The chemical problem at this site is that nonpolar and charged groups sit side by side. The target, a lysozyme inhibitor LprI family protein from Neisseriaceae, presents a mostly helical surface where isoleucine and phenylalanine lie among acidic and basic side chains. An antibody Fv has to cover the greasy parts without burying a charge unpaired.

Target sequence: MFALSLSAPARAYDVEIYVDPRCKGLEGIDLADCSFHLREKAEADMKKLYRRAKAYTARKRHLRESQKLWEKFAQYECASQSLSSYAAIDFSFCYVRKMQHREKEIRRMYLYGADE

Starting Fv: VH: EVQLQQSGPELVQPGASVKISCKTSGYNTAFLVVHWVKQSHGKSLEWIGGIFMMFGLTSYKQSFKDKATLTVDKSSSTAYMELNSLTSEDSAVYYCATLMHAYWGQGTLVTVSA VL: DILLTQSPAILSVSPGERVSFSCRASQSVESYLHWFQQRINGSPRLLIEYASNLESGIPSRFSGSGSGTDFTLTINSVESEDIADYYCQQGKTKSRTFGSGTKLEIK

In silico complex, binder last:
């Protein structure tokens, strides 16, 4: 049962939760909404970058397969055993950070020379 | 692409209630908070409240706490707002929005006739 | 409650002119200030988030600046499609306060 944490913040959920600076100071459903917004934007940015890389690289199959494996890895690593609303928030912030790192790798491996 | 589709316009009598809907699509609804915003004719936008779609957890602006009730039907990915005890002051366009107001519904006109 | 005051209430400019919209908060909202456009009979549309970050798909003639209590939206060269109402919004608190709005008219 997840429903109780956001309406009355539990002390157990306040400890050591990473919060992206863009969501600093937000609580409850506002923090959740901010985390979901950042995730949706990062997913859109990733999709745009992937499309650009696919158009540019000679290694299209390598890009496709590495991205599929990366997505599975990121889903697993950011997954939480908790059923609380904080689990959804934590997943979202984790996934944003994973996508930012992956974007750098895509640029380095598949877009080398394109930015010049 | 996140899309929000709202129910059609309502003409209602003073003292009645109205329930308007906001159907979400194009994104995993487990990761959506739907906000409701009032815009009276010739006035600015006023936040009413929000609901976490997956868990039904709500937050309200204090002035709307006794006026509005937010609910969700997870199986249809639809958020609802019920406005009670309607007066002419409640005549407005009501919007739903999500993802820090990056996506908006088309609005639902509520007219409370004298 | 954080009050957002927009000025002026109406801006009337010629096509191609540079125009600036002002938004002042009653207390610091840091960078949690967002700008929206609303054309006649339309829904609000996010233009700029976090004071200065241009939303994807918004023309580069739009820009935002400021922090704390004083914020500015600028259109570098106004086009006829920019006729609309413009709102600022603070996203720091649950109330999600909107400003009073500024109407842009083209002469």
């Amino acid at each position: 049962m997840f429903a109780l944490s956001l309406s009355a913040p539990a002390r157990a959920y306040d400890v050591e939760i990473y919060v992206d600076p863009r969501c600093k100071g937000l609580e409850g459903i506002d923090l959740a909404d901010c985390s979901f917004h950042l995730r949706e934007k990062a997913e859109a940015d990733m999709k745009k970058l992937y499309r650009r890389a696919k158009a540019y690289t000679a290694r299209k199959r390598h890009l496709r397969e590495s991205q599929k494996l990366w997505e599975k890895f990121a889903q697993y690593e950011c997954a939480s055993q908790s059923l609380s609303s904080y689990a959804a928030i934590d997943f979202s912030f984790c996934y944003v950070r994973k996508m930012q790192h992956r974007e750098k790798e895509i640029r380095r491996m598949y877009l080398y020379g394109a930015d010049e | 692409e996140v899309q929000l589709q709202q129910s059609g316009p309502e003409l209602v009598q003073p003292g009645a209630s109205v329930k308007i809907s906001c159907k979400t699509s194009g994104y995993n609804t487990a990761f959506l908070v739907v906000h409701w915003v009032k815009q009276s004719h010739g006035k600015s936008l006023e936040w009413i409240g929000g609901i976490f779609m997956m868990f039904g957890l709500t937050s309200y602006k204090q002035s709307f706490k006794d006026k509005a009730t937010l609910t969700v039907d997870k199986s249809s990915s639809t958020a609802y707002m019920e406005l009670n005890s309607l007066t002419s002051e409640d005549s407005a366009v009501y919007y739903c929005a999500t993802l820090m107001h990056a996506y908006w519904g088309q609005g639902t006109l509520v007219t409370v006739s004298a | 409650d954080i009050l957002l005051t927009q000025s002026p209430a109406i801006l009337s400019v010629s096509p191609g002119e540079r125009v600036s919209f002002s938004c002042r908060a009653s207390q610091s909202v840091e960078s949690y200030l967002h700008w929206f456009q609303q054309r006649i009979n339309g829904s609000p549309r996010l233009l700029i988030e976090y004071a200065s970050n241009l939303e994807s798909g918004i023309p580069s003639r739009f820009s935002g600046s400021g922090s704390g209590t004083d914020f500015t939206l600028t259109i570098n060269s106004v086009e006829s499609e920019d006729i609309a109402d413009y709102y600022c919004q603070q996203g720091k608190t649950k109330s999600r306060t909107f400003g009073s709005g500024t109407k842009l008219e083209i002469k």

All structures and effects here come from computer prediction, with nothing measured in a lab. Numbering runs sequentially along each chain, not by an antibody scheme. Antibody residues are marked heavy or light, and all others are the target's.

Round 1 tries heavy Thr58Ile + Met100Tyr on the starting Fv, our initial working design, and predicted affinity falls sharply. Heavy Thr58 in CDR-H2 only grazes Ile29, whereas heavy Met100 in CDR-H3 lies against Asp33, Cys34 and His37 and hydrogen bonds to Asp33 through its backbone. The variant has no reliable binding geometry to inspect. A rigid ring may not fit where flexible methionine does, but the swaps cannot be separated. Both are dropped.

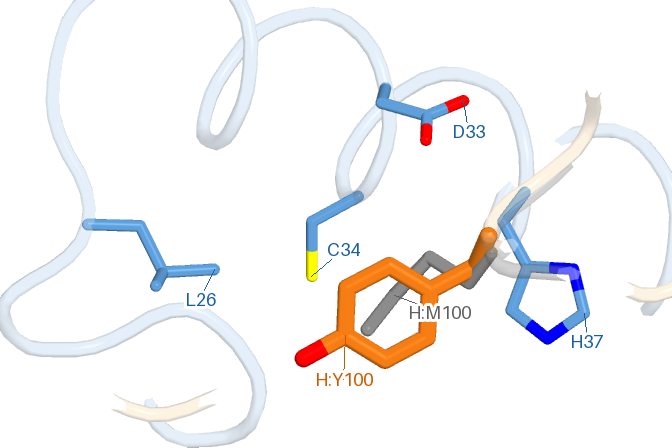
Heavy Met100Tyr, with the old side chain gray, the new one orange, and target Leu26, Asp33, Cys34 and His37 blue. The close-ups each come from a single predicted structure, whose polar contacts are dashed; the text goes by what most predictions agree on, which may be fewer bonds.

Round 2, light Asn53Ser, leaves predicted affinity about level. Neither side chain at this CDR-L2 position makes lasting contact with the target, which probably explains the indifference. The asparagine stays.

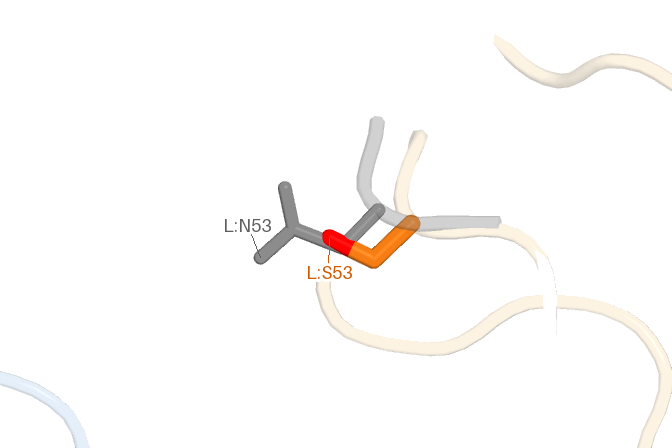
Light Asn53Ser, with no target residue near enough to draw.

In round 3, heavy Leu99Ile is predicted to impair binding severely. This CDR-H3 leucine rests on Phe36, His37 and Glu40, while its backbone hydrogen bonds to Asp33 and His37. Isoleucine keeps the packing but loses those bonds, and other contacts shift in both chains. Branching next to the backbone plausibly disturbs the loop's position. Leucine is retained.

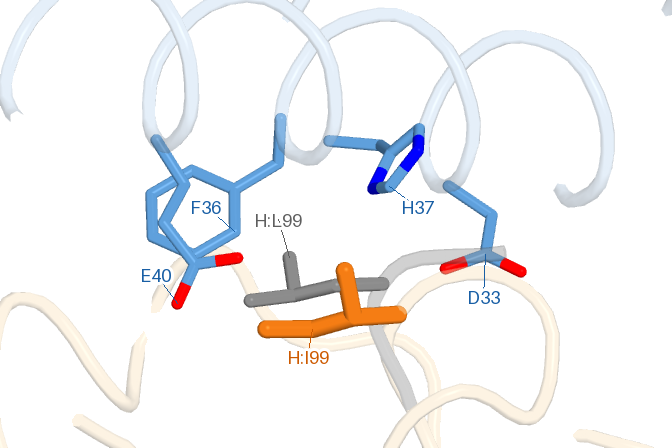
Heavy Leu99Ile beside target Asp33, Phe36, His37 and Glu40.

Round 4 puts heavy Leu32Arg into CDR-H1, and predicted affinity falls. Either residue merely brushes Phe36. The losses appear elsewhere: heavy Tyr27 gives up its hydrogen bond to Glu43, and both it and heavy Tyr103 stop packing against Glu40. Accommodating a long, charged side chain may displace these tyrosines. The swap is discarded.

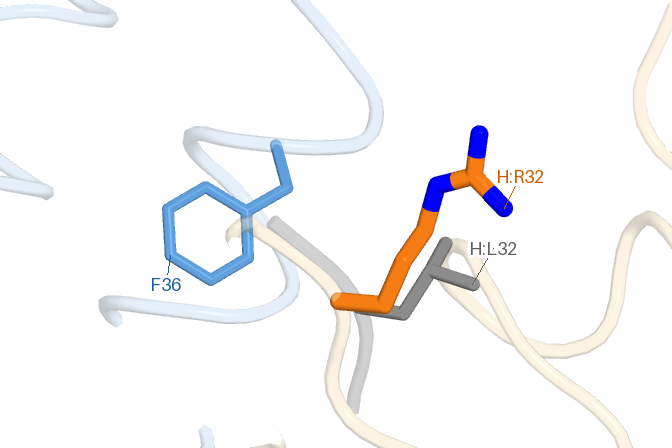
Heavy Leu32Arg near target Phe36.

Round 5 combines heavy Leu99Ser + light Gly91Ile and is predicted to impair binding. Serine preserves the backbone bonds and adds a hydrogen bond to Glu40, but leucine's packing is gone, and heavy Tyr27 lets go of Glu40 and Glu43. Light position 91, in CDR-L3, skims Leu26 before and after. Lost nonpolar coverage is a reasonable suspect, although the light swap could contribute. Neither is kept.

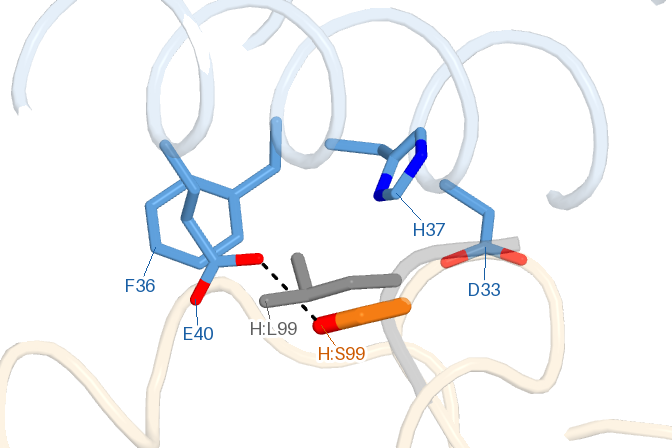
Heavy Leu99Ser with target Asp33, Phe36, His37 and Glu40.

With heavy Phe31Lys + Val33Arg in round 6, predicted affinity falls steeply. In CDR-H1, heavy Phe31 covers Phe36, Arg39 and Ala88, and heavy Val33 nestles against Ile29, Ala32, Asp33 and Phe36. No dependable arrangement of the complex emerges afterwards. Long cations probably suit this largely nonpolar patch poorly despite the nearby acids, though either swap might be responsible. The working design stands.

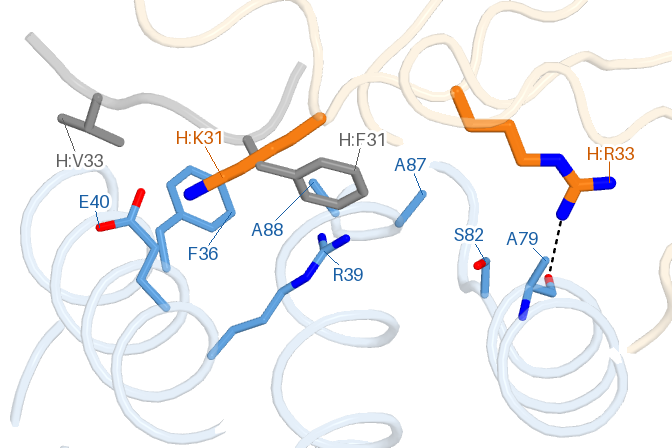
Heavy Phe31Lys + Val33Arg amid target residues including Phe36, Arg39, Glu40 and Ala88.

Round 7 tries heavy Gly50Met + light Arg96Lys, and predicted affinity rises. In CDR-H2, methionine packs against Ile29, which glycine hardly reaches. In CDR-L3, lysine maintains arginine's salt bridge to Asp30. Meanwhile heavy Ser59 leaves Ile29, light Tyr32 loses its bond to the Pro21 backbone, and light Tyr50 loses its packing on Arg22. Better burial of Ile29 could explain the gain, but neither swap is tested alone. Both enter the working design.

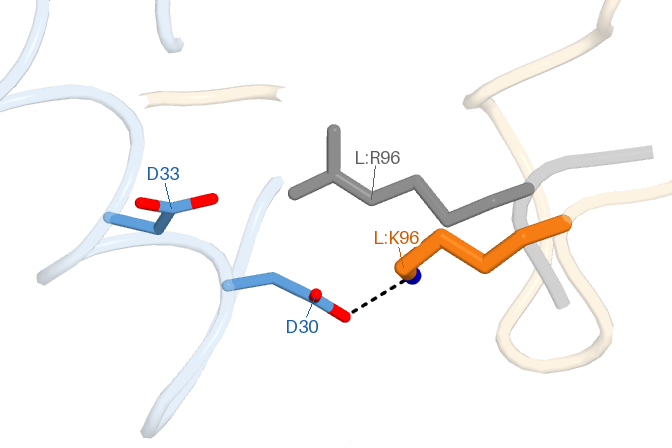
Light Arg96Lys beside target Asp30 and Asp33.

Heavy Asn28Asp, in round 8, makes essentially no difference to predicted binding. This CDR-H1 position has no stable target contact as either amide or acid, so the new charge probably sits clear of the interface. Heavy Phe31 slips off Arg39 at no evident cost. The swap is not adopted.

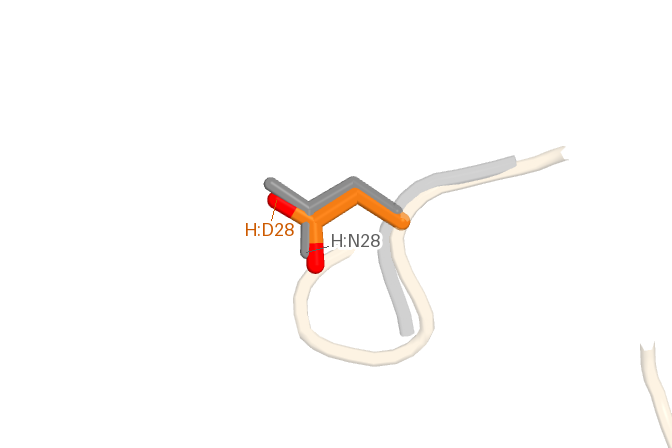
Heavy Asn28Asp, with no target residue within drawing range.

Round 9 introduces heavy Phe31Arg + Tyr103Arg, a pair predicted to impair binding. Heavy Arg31 still lies against Phe36 and Arg39, but it loses the ring's contacts with Ala88 and Phe91 and brings positive charge close to Arg39. In CDR-H3, heavy Arg103 trades tyrosine's packing and hydrogen bond with Glu40 for a salt bridge. Repulsion and lost packing may together outweigh that new ion pair. Both aromatics stay.

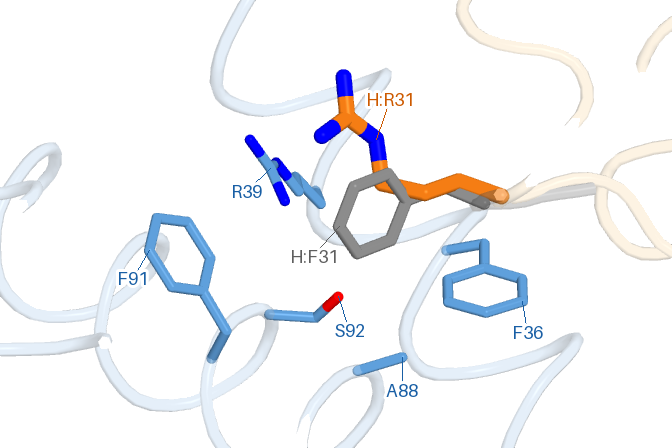
Heavy Phe31Arg with target Phe36, Arg39, Ala88, Phe91 and Ser92.

In round 10 the swaps are heavy Leu57Met + Leu99Ile, and predicted affinity falls a long way. The CDR-H2 methionine turns a glancing contact with Ile29 into real packing. However, heavy Ile99 again lacks the backbone bonds to Asp33 and His37 and now loses Phe36 too, while the salt bridge from light Glu55 to Lys41 breaks. Given its effect alone in round 3, isoleucine is the likelier cause. The pair is dropped.

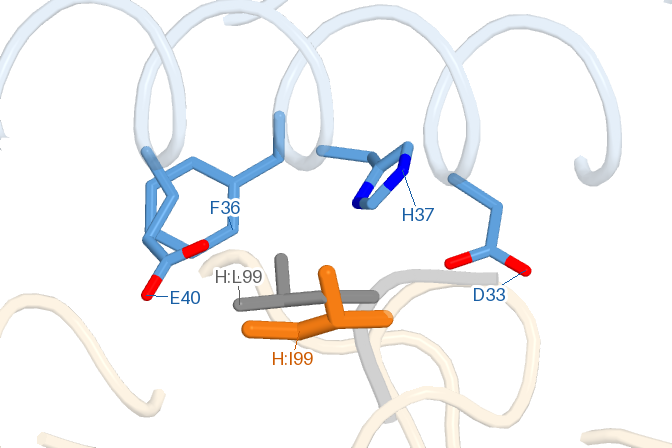
Heavy Leu99Ile among target Asp33, Phe36, His37 and Glu40.

Round 11, heavy Phe55Asn, is predicted to improve binding. The CDR-H2 phenylalanine lies against Ser84 and Ser85, whereas asparagine only just reaches Ser85. A small polar residue may suit these hydroxyl groups better than a bulky hydrophobic ring, though no new contact accounts for the gain. The swap joins the working design.

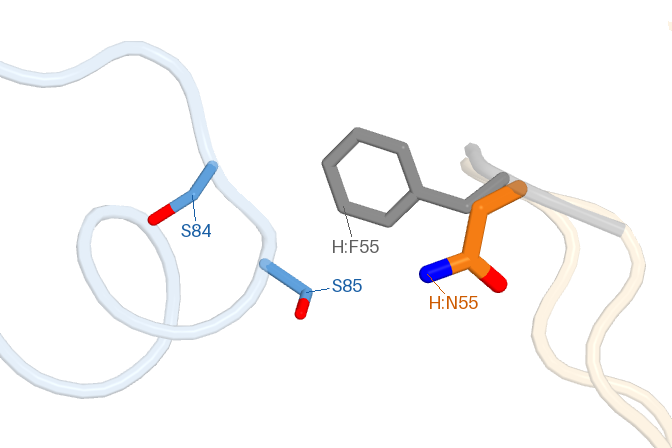
Heavy Phe55Asn near target Ser84 and Ser85.

Round 12 pairs heavy Phe52Leu + light Lys94Ser, with predicted affinity roughly unchanged. In CDR-H2, leucine keeps the ring's contact with Phe36 but gives up Ala32 and Ser85. In CDR-L3, serine brushes Asp30, where lysine has no lasting contact. Covering Phe36 may be the main job of heavy position 52, unless the swaps offset each other. Neither is carried forward.

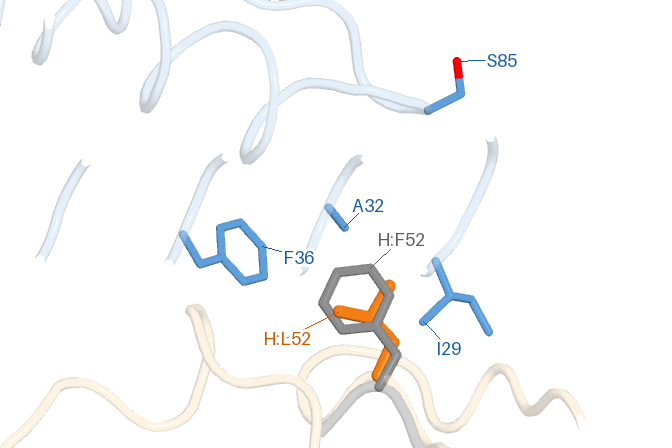
Heavy Phe52Leu with target Ile29, Ala32, Phe36 and Ser85.

Round 13 makes the swap heavy Ala102Gly, which is predicted to impair binding greatly. This CDR-H3 alanine has only a faint contact with His37, and glycine has no steady one. Yet the changes spread: heavy His35 loses its hydrogen bond to Asp33, heavy Tyr27 comes off Glu40, and CDR-H1 repacks around Phe36. The methyl group probably supports the loop's shape, which flexible glycine would loosen. Alanine remains.

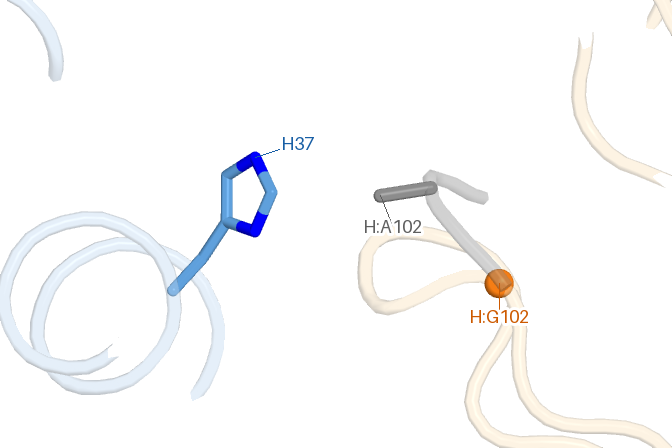
Heavy Ala102Gly beside target His37.

With heavy Leu99Lys + Tyr103Arg in round 14, predicted affinity falls sharply. Lysine forms a salt bridge with Glu40 but loses leucine's Phe36 packing and backbone bond to Asp33. Arginine replaces tyrosine's hold on Glu40 with no stable contact at all, and heavy Tyr27 also detaches from Glu40 and Glu43. As in round 9, an ion pair seems a poor trade for the existing fit. Both swaps are discarded.

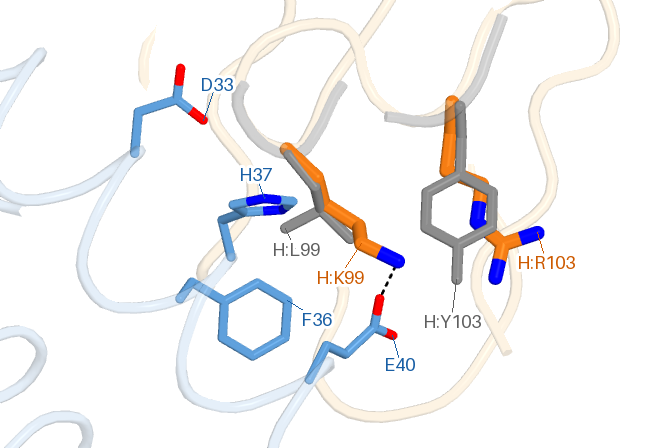
Heavy Leu99Lys + Tyr103Arg with target Asp33, Phe36, His37 and Glu40.

Round 15 tests light Gly91Ser, and predicted binding holds about steady. Glycine scarcely meets Leu26 and serine makes no persistent contact, suggesting that this position contributes little directly. The working design keeps glycine.

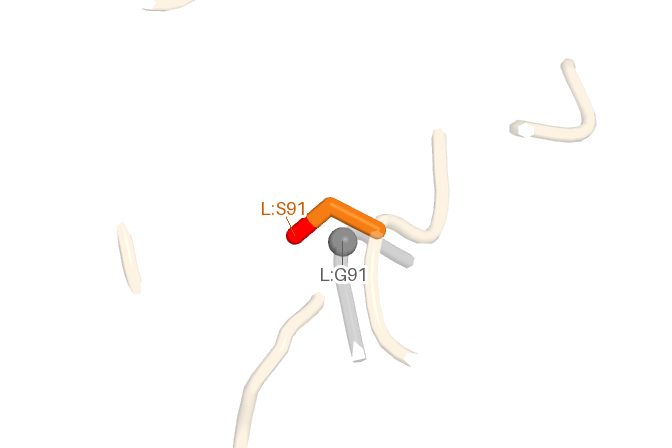
Light Gly91Ser, with no target residue close enough to show.

The best design overall carries heavy Gly50Met + heavy Phe55Asn + light Arg96Lys. Its predicted affinity is above that of the start, and its interface is modelled with confidence.

Final Fv: VH: EVQLQQSGPELVQPGASVKISCKTSGYNTAFLVVHWVKQSHGKSLEWIGMIFMMNGLTSYKQSFKDKATLTVDKSSSTAYMELNSLTSEDSAVYYCATLMHAYWGQGTLVTVSA VL: DILLTQSPAILSVSPGERVSFSCRASQSVESYLHWFQQRINGSPRLLIEYASNLESGIPSRFSGSGSGTDFTLTINSVESEDIADYYCQQGKTKSKTFGSGTKLEIK

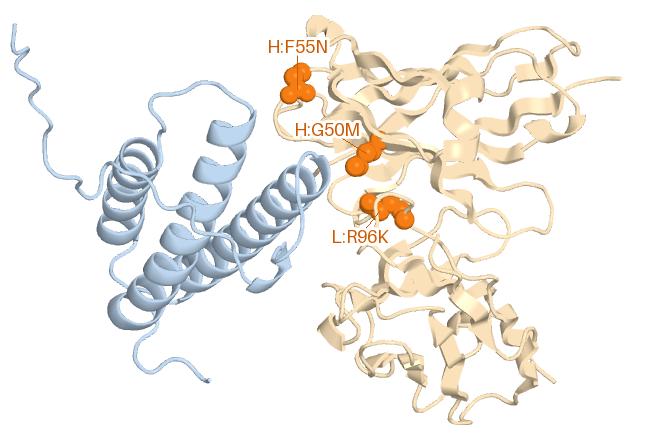
The whole final complex, with the target pale blue, the Fv pale orange and the side chains that differ from the start as orange spheres.

For this target, the predictions favor a CDR-H3 that fits closely along the helix bearing Asp33, Phe36, His37 and Glu40. Heavy Leu99 and heavy Met100 supply nonpolar packing and backbone hydrogen bonds, heavy His35 adds a bond to Asp33, and heavy Ala102 appears to brace the arrangement. Around that core, hydrophobic side chains are favored at heavy 31 and 52 over Phe36, and at heavy 33 and 50 over Ile29. Tyrosines at heavy 27 and 103 combine packing with hydrogen bonds to Glu43 and Glu40 respectively, and a small polar residue suits heavy 55.

The modelled salt bridges come from the light chain, with a cation at light 96 facing Asp30 and glutamates at light 49 and 55 facing Lys41. The predictions argue against isoleucine at heavy 99, glycine at heavy 102, and replacing the heavy chain's nonpolar or aromatic residues with lysine or arginine simply because target acids lie nearby.